Notes on a minibinder for a spike base protein

The target is a spike base protein of the RCAP_Rcc01079 family from an unclassified Shimia, possibly a single domain of it.

Target sequence: MGKDRFLGITSTTGPISYGFAVSPSDGTDLEEVTRSLMVGTTGDVRVTLMDQAEGDSLTLPALQPGALYPFRVKRIWASGSSAGGIIGLV
Starting minibinder, 70 residues: MSKKEIIEELRYIYENEEPSEEAYEIFIEAIEYAAKKGSKIAKVLLRQFEEYPESFRPLLYMFLKYLEKE

Folding the sequences together gives this model.
Amino acid sequence: MGKDRFLGITSTTGPISYGFAVSPSDGTDLEEVTRSLMVGTTGDVRVTLMDQAEGDSLTLPALQPGALYPFRVKRIWASGSSAGGIIGLV
Amino acid sequence: MSKKEIIEELRYIYENEEPSEEAYEIFIEAIEYAAKKGSKIAKVLLRQFEEYPESFRPLLYMFLKYLEKE
């Protein structure tokens, strides 16, 4: 078990090269599929993961500021998302 | 273990700054059980932990909150 990244830092296969502010949308996919997410305020985030069928979603519960969440996401939905300040990382 | 006992144990693990192999095993066993019973969020969390074990604490918290709402 690797302990070097104990505090929730995601992905070690390459540096995080880009982050973007997410505008949640029920009808439009993100321009880029994320490797991880961050939030500015605590809340849920409704997502479509990269491998999910079109139109399917999953609500990720209780994301906290200060943590990286290692999810490959292609859509972040406006309905069902209560977290603010969502950042996608690639 | 009962659901209440699992929640209490996972909360204790989350609040400690020194997780152990035992903590990882308890987390994995609880999340595998939920996934086997059909929880889609548990299946996703298990996969993410297996690929990104360094994300143990945030994934544990998400699972804990899922269990508290069930």

The structures and the effects described here all came from a structure prediction model's reading of the interface, and no experiment has confirmed any of them.

The site on the target was largely greasy. Strand residues Leu49, Leu58 and Leu60 lay beside a loop running from Pro61 to Phe71, which supplied Pro61, Ala62, Gln64, Ala67, Tyr69, Pro70 and Phe71. The starting binder met this surface with two helices and the loop between them. From helix 3, Lys40, Ile41 and Val44 covered Leu58, with Val44 also reaching Leu49 and Phe71, while Gln48 sat against Phe71 and hydrogen-bonded to the backbone of Pro70. In the loop, Tyr52 and Ser55 rested on Pro70. From helix 4, Pro58 touched Ala67 and Tyr69, Leu59 touched Phe71, Tyr61 covered Ala62 and Gln64, Lys65 lay on Ala62, and Met62 sat among Leu60, Pro61, Tyr69 and Phe71.

Each mutant below was built on the incumbent, the best design up to that point, and compared with it.

1. The first substitution was E54Q, in the binder loop between helices 3 and 4. Glu54 had no lasting contact with the target. Computed binding was essentially unchanged, so the starting design remained the incumbent. Gln54 made no lasting contact either. The swap removed a negative charge but kept a similar size, and with no partner on the target there was probably little for it to alter.

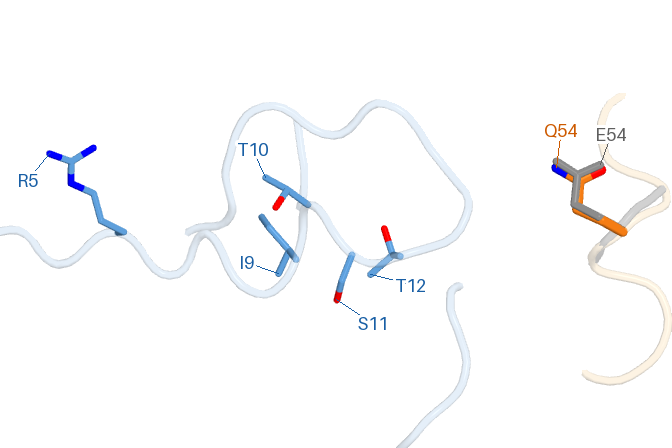
Close-up of E54Q, with the old side chain in gray, the new one in orange and target residues Arg5, Ile9, Thr10, Ser11 and Thr12 in blue. Here and below, any dashes link polar atoms that lie close in one sampled model; a bond that most other predictions lack is treated as absent in the text.

2. Next came K69R, near the end of helix 4. Lys69 had no lasting contact with the target. The mutant was predicted to bind far more tightly and became the incumbent. Arg69 formed a salt bridge with the target's Asp44. Both side chains are positively charged, but arginine spreads its charge over a broader group, which probably helped it hold the aspartate.

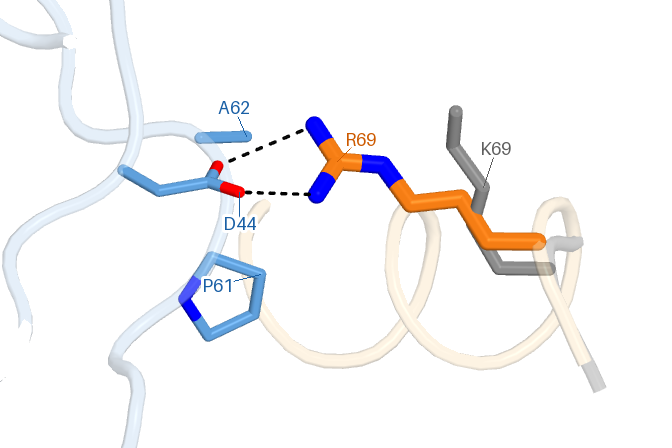
Close-up of K69R with target residues Asp44, Pro61 and Ala62.

3. The substitution Q48M fell in helix 3. Gln48 packed against the target's Phe71, and its side chain hydrogen-bonded to the backbone of Pro70. Predicted affinity was far lower, and the incumbent was kept. Met48 still lay on Phe71, but the hydrogen bond was gone. That loss may have contributed, although this one comparison cannot separate it from the change in side-chain shape.

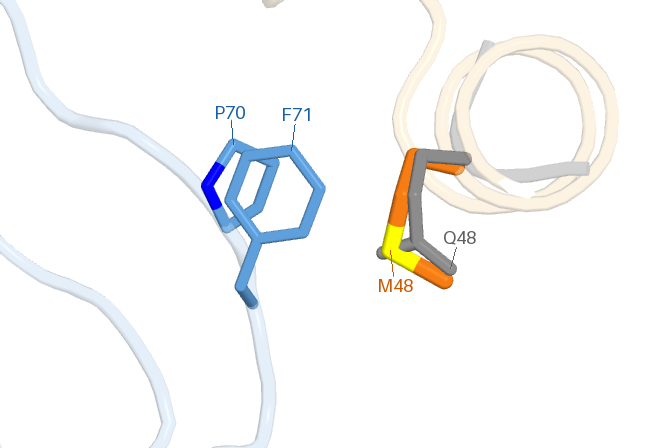
Close-up of Q48M with target residues Pro70 and Phe71.

4. K65Q changed a helix 4 residue whose side chain lay on the target's Ala62. The mutant was predicted to destabilize the complex severely, and the incumbent stood. The model could no longer place the binder reliably, so no new contacts can be read. Glutamine is shorter than lysine and carries no charge. Either difference might matter here, but the contacts do not say which.

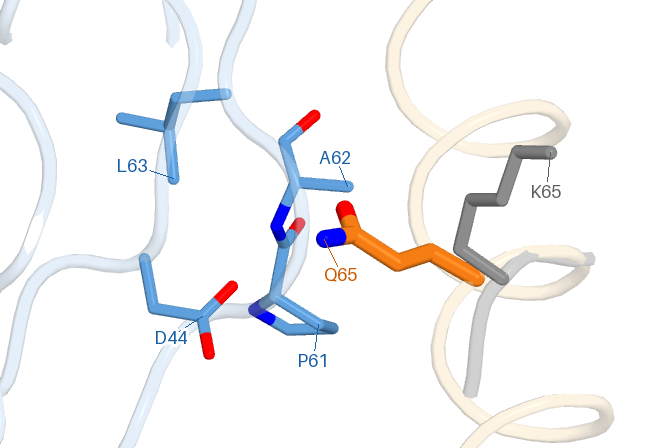
Close-up of K65Q, the variant laid onto the earlier design's pose, with target residues Asp44, Pro61, Ala62 and Leu63.

5. M62D was also in helix 4. Met62 was among the most connected residues of the binder, touching Leu60, Pro61, Tyr69 and Phe71 on the target. By the score this mutant was inferior by a wide margin, and it was not carried forward. Its predicted pose was too uncertain to assign contacts to Asp62. A short, negatively charged side chain is a poor match for such greasy surroundings, which is the likely reason.

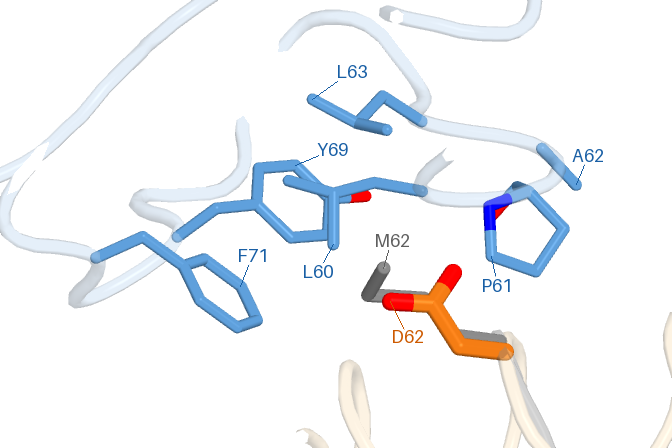
Close-up of M62D, the variant laid onto the earlier design's pose, with target residues Leu60, Pro61, Ala62, Leu63, Tyr69 and Phe71.

6. Four substitutions came together: Y14L in helix 1, K40T and V44T in helix 3, and L59M in helix 4. Tyr14 only grazed Gln64, Lys40 covered Leu58, Val44 touched Leu49, Leu58 and Phe71, and Leu59 sat on Phe71. Computed binding went down sharply, so the incumbent did not change. Leu14 had no lasting contact, Thr40 made only slight ones with Gln52 and Leu58, and Thr44 kept Leu49 and Phe71 but lost Leu58. Met59 held Phe71 and added Pro70. Elsewhere, Lys65 and Arg69 gained Pro61, while Tyr61 lost Gln64. The weaker cover over Leu58 may have been costly, but the four effects cannot be separated.

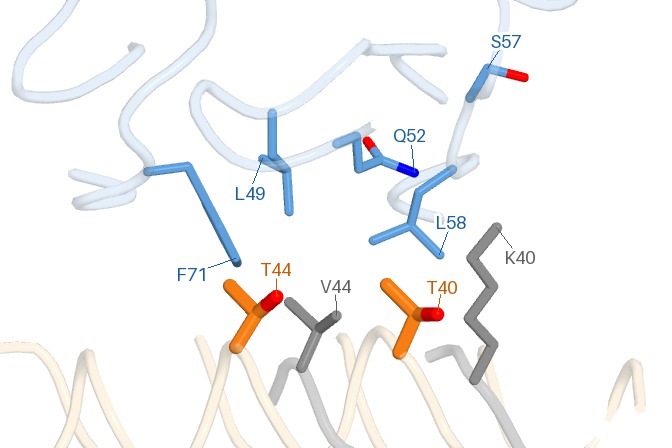
Close-up of V44T and K40T with target residues Leu49, Gln52, Ser57, Leu58 and Phe71.

7. Another group of four combined Y14I in helix 1, Q48G in helix 3, Y52E in the loop and Y66P in helix 4. Tyr14 and Tyr66 had only marginal contact, with Gln64 and Pro61 respectively. Gln48 held Phe71 and the backbone of Pro70, and Tyr52 lay on Pro70. The mutant was predicted to bind much more weakly, leaving the incumbent in place. No dependable pose emerged, so the new contacts are unknown. Glycine and proline both tend to disturb helices, which may have played a part, though no single substitution can be blamed.

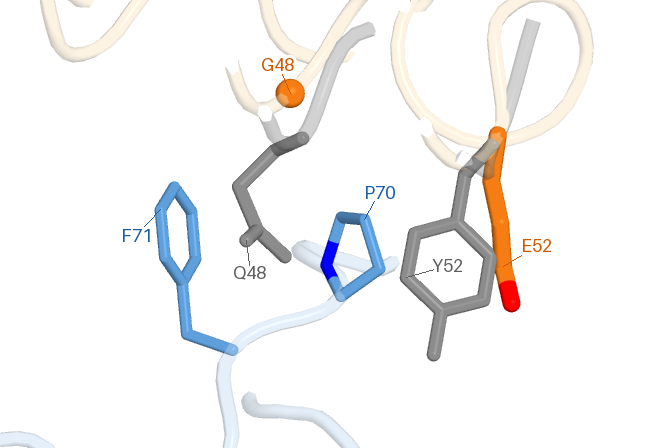
Close-up of Q48G and Y52E, the variant laid onto the earlier design's pose, with target residues Pro70 and Phe71.

8. Y61I replaced a helix 4 tyrosine that covered Ala62 and Gln64 on the target. Predicted affinity dropped a long way, and the substitution was not kept. Ile61 had only a faint contact with Gln64 and none with Ala62, although the neighboring Met62 picked up Leu63. Isoleucine lacks tyrosine's flat ring and its polar hydroxyl, so it was probably less able to cover this partly polar stretch.

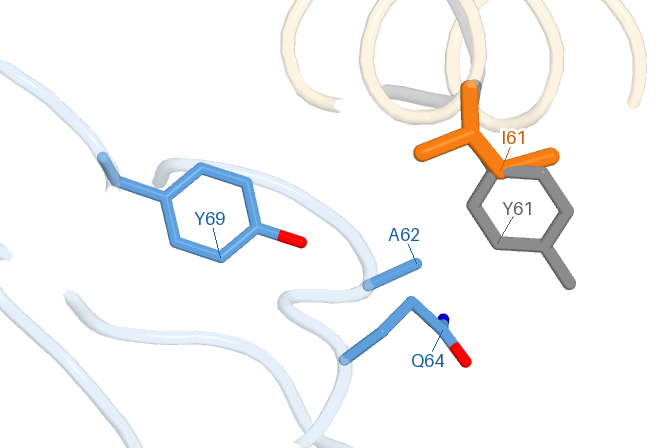
Close-up of Y61I with target residues Ala62, Gln64 and Tyr69.

9. V44I lengthened a helix 3 side chain that touched Leu49, Leu58 and Phe71. The score barely distinguished the mutant from the incumbent, which was retained. Ile44 touched the same three target residues. Valine and isoleucine are both greasy and branched, so the surface probably met much the same chemistry, and the extra carbon brought no predicted benefit.

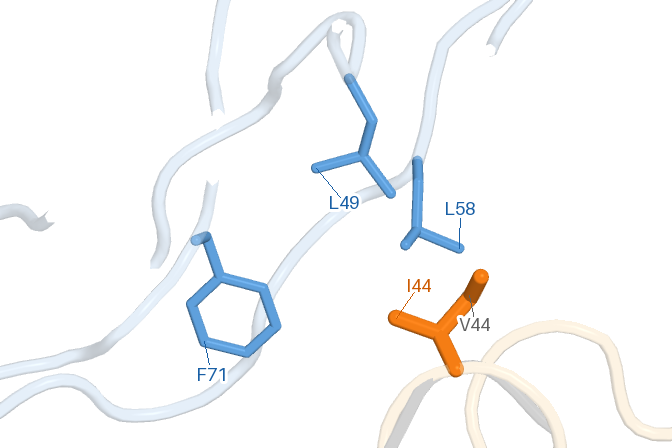
Close-up of V44I with target residues Leu49, Leu58 and Phe71.

10. Three substitutions were joined here: I41L and Q48A in helix 3, and Y61H in helix 4. In the incumbent, Ile41 touched Leu58, Leu60 and Pro61. Gln48 lay on Phe71 and hydrogen-bonded to the backbone of Pro70, and Tyr61 covered Ala62 and Gln64. The mutant was superior by the score and became the incumbent. Leu41 kept Leu58 and Pro61, Ala48 kept Phe71 without the hydrogen bond, and His61 kept Gln64. Binder residues Leu45 and Met62 gained Phe71 and Leu63 respectively. These added greasy contacts may have helped. The Gln48 hydrogen bond was evidently not essential to a good prediction, but credit cannot be divided among the three changes.

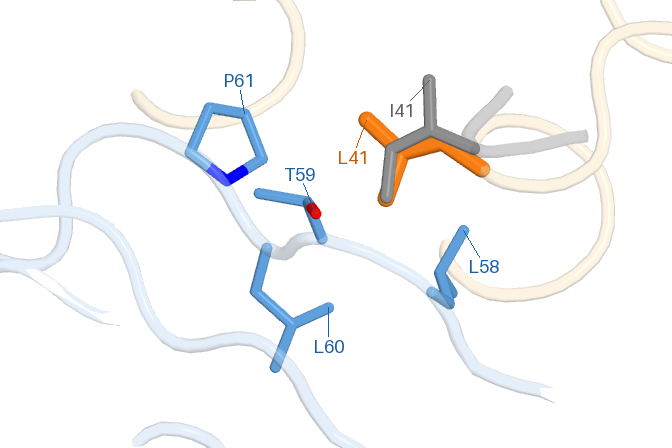
Close-up of I41L with target residues Leu58, Thr59, Leu60 and Pro61.

11. The next mutant carried E54R and S55K in the loop, with Y66N and R69L in helix 4. Glu54 and Tyr66 had only slight contact, with Thr13 and Pro61. Ser55 sat on Pro70, and Arg69 held Asp44 in a salt bridge. The complex was predicted to be strongly destabilized, so the incumbent stayed. Lys55 still met Pro70 and Asn66 still grazed Pro61, but Arg54 and Leu69 had no lasting contact. Leucine has no charge to offer Asp44, which makes the lost salt bridge a likely contributor, though not an isolated one.

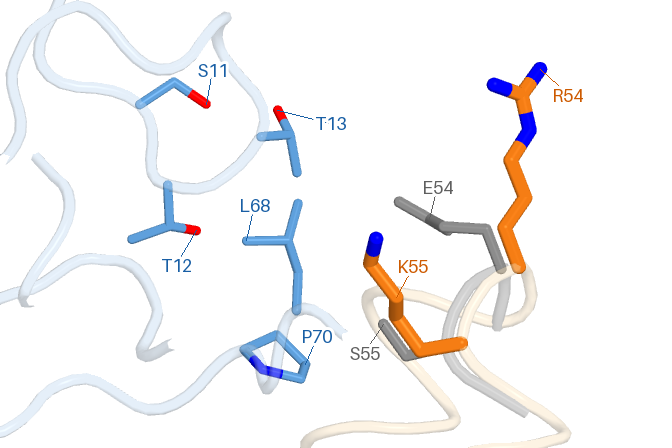
Close-up of S55K and E54R with target residues Ser11, Thr12, Thr13, Leu68 and Pro70.

12. E18D and P19D, both in an early loop, were combined with K40E in helix 3 and E70Q at the end of the chain. Lys40 had a slight contact with Leu58, and the other three residues had no lasting contact. Computed binding went up, and this mutant took over as the incumbent. Glu40 still grazed Leu58, and the others remained clear of the target. The contacts therefore do not explain the gain, nor do they show which substitution mattered.

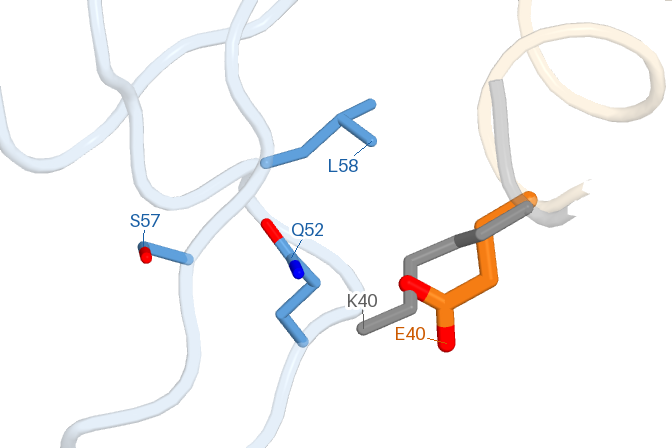
Close-up of K40E with target residues Gln52, Ser57 and Leu58.

13. L41Y and L45Y in helix 3 were tried with H61T and M62Y in helix 4. Leu41 touched Leu58 and Pro61, and Leu45 touched Phe71. His61 packed on Gln64 and, through its side chain, hydrogen-bonded to the backbone of Ala62. Met62 touched Leu60, Pro61, Leu63, Tyr69 and Phe71. The mutant was far inferior by the score, and the incumbent held. The model gave no trustworthy placement, so contacts cannot be compared. Three bulky tyrosines in a close-fitting greasy region may have caused crowding, but the shared result does not isolate any of them.

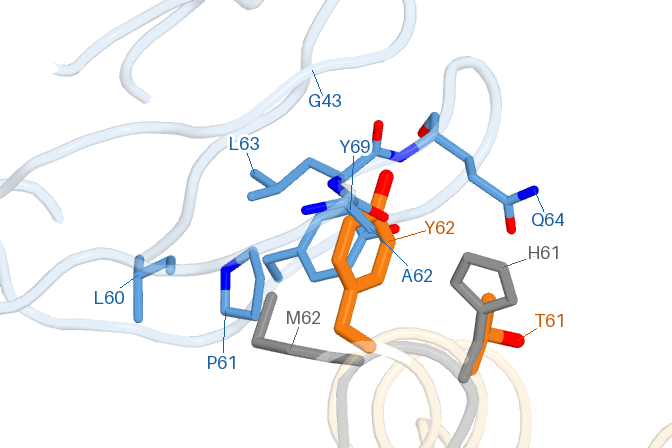
Close-up of M62Y and H61T, the variant laid onto the earlier design's pose, with target residues Gly43, Leu60, Pro61, Ala62, Leu63, Gln64 and Tyr69.

14. L41F in helix 3 was paired with L59I and K65E in helix 4. Leu41 covered Leu58 and Pro61, Leu59 covered Phe71, and Lys65 lay on Ala62. The mutant was predicted to bind more weakly, so it was set aside. Phe41 kept both partners, while Ile59 moved from Phe71 to Pro70. Glu65 kept Ala62 and added Pro61, which Arg69 also gained. The salt bridge between the binder's Arg47 and the target's Asp51 disappeared. Losing cover on Phe71 may have hurt, but the three substitutions remain entangled.

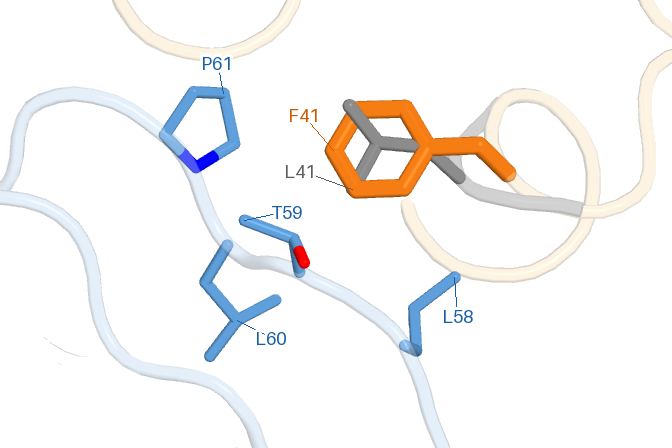
Close-up of L41F with target residues Leu58, Thr59, Leu60 and Pro61.

15. This set comprised L41P and A48V in helix 3, and L59I and H61F in helix 4. Leu41 met Leu58 and Pro61, while Ala48 and Leu59 both met Phe71. His61 packed on Gln64 and hydrogen-bonded to the backbone of Ala62. Predicted affinity was much lower, and the incumbent survived. Again no pose was reliable enough to yield contacts. Proline fits poorly within a helix, so L41P is a plausible source of trouble, though not a proven one.

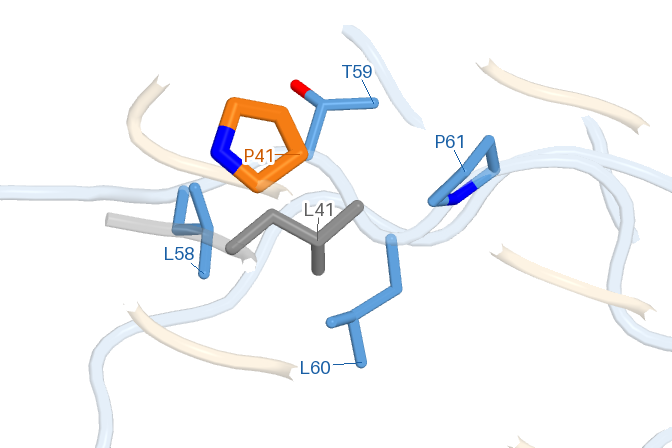
Close-up of L41P with target residues Leu58, Thr59, Leu60 and Pro61.

16. Y52H changed the loop tyrosine that rested on the target's Pro70. The prediction hardly moved, and the incumbent was left as it was. His52 also rested on Pro70. Both side chains are aromatic, and that shared flat character was probably enough to preserve the contact.

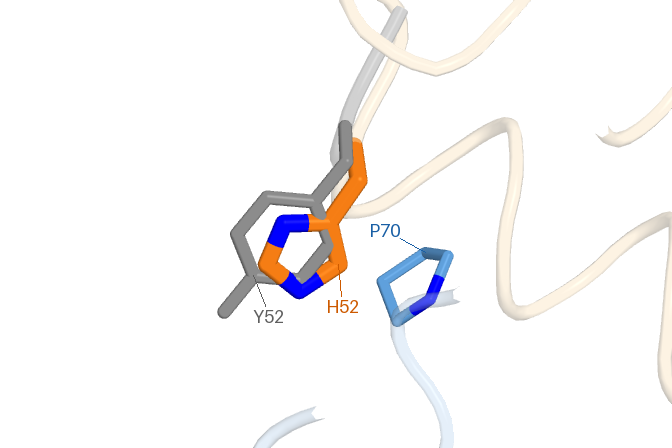
Close-up of Y52H with target residue Pro70.

17. R47N, in helix 3, replaced an arginine that formed a salt bridge with the target's Asp51. The mutant scored level with the incumbent, which was retained. Asn47 had no lasting contact with the target. Asparagine is uncharged and shorter, so the salt bridge was lost, yet the prediction suggests that this ion pair contributed little overall.

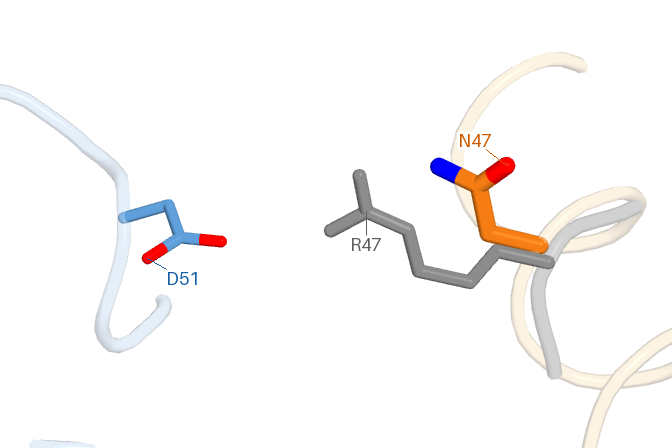
Close-up of R47N with target residue Asp51.

18. A48I enlarged a small helix 3 side chain that sat on Phe71. No meaningful change in computed binding followed, and the incumbent stayed in place. Ile48 kept Phe71 and also reached Pro70. The larger greasy side chain was evidently accommodated, but its additional contact brought no predicted advantage.

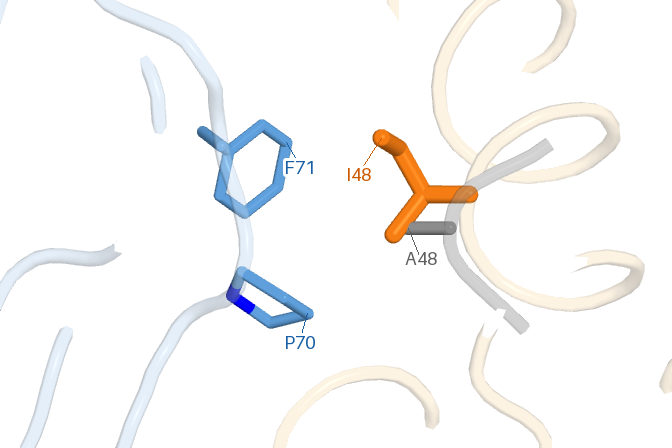
Close-up of A48I with target residues Pro70 and Phe71.

The overall best was the mutant from paragraph 12, which carried K69R, then I41L, Q48A and Y61H, then E18D, P19D, K40E and E70Q. It was predicted to bind far more tightly than the starting design, with a confident modelled interface.

Final sequence: MSKKEIIEELRYIYENEDDSEEAYEIFIEAIEYAAKKGSELAKVLLRAFEEYPESFRPLLHMFLKYLERQ

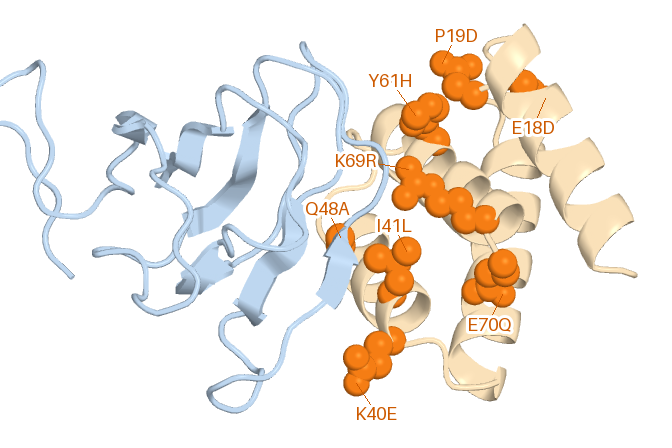
The whole final complex, with the target in pale blue, the binder in pale orange and the side chains that differ from the start as orange spheres.

What this target wants from a binder, as far as the predictions go, is a greasy two-helix face with a few well-placed polar groups. On helix 4, position 62 is central. The predictions favor methionine there and speak clearly against aspartate; tyrosine appeared only in a failed group. Position 59 should cover Phe71, and leucine is the safest choice, since methionine and isoleucine occurred only in weaker combinations.

On helix 3, position 44 wants a branched, greasy side chain, with valine and isoleucine about equal. Leucine at 41 belonged to a successful group, while tyrosine, phenylalanine and proline there came only in weaker ones. Position 48 depends on its setting: methionine was poor in the earlier design, alanine arrived with a gain, and isoleucine was later tolerated.

Polar groups need the right place. Arginine at 69, facing Asp44, has the strongest support, because K69R was tested alone. Arginine at 47, facing Asp51, looks optional. Lysine at 65 is best kept: glutamine alone was far worse, and glutamate came with a weaker combination. Position 61 favors a ring that also has polar character, as in tyrosine or histidine, over isoleucine. At loop position 52, tyrosine and histidine serve equally well against Pro70.

The predictions advise against putting a negative charge at position 62 or giving up the Asp44 partner. They also advise caution with proline or glycine inside the contacting helices, where the evidence comes only from grouped changes. Finally, a contact is not a gain in itself: one salt bridge was lost at no predicted cost, and one added greasy contact brought no benefit.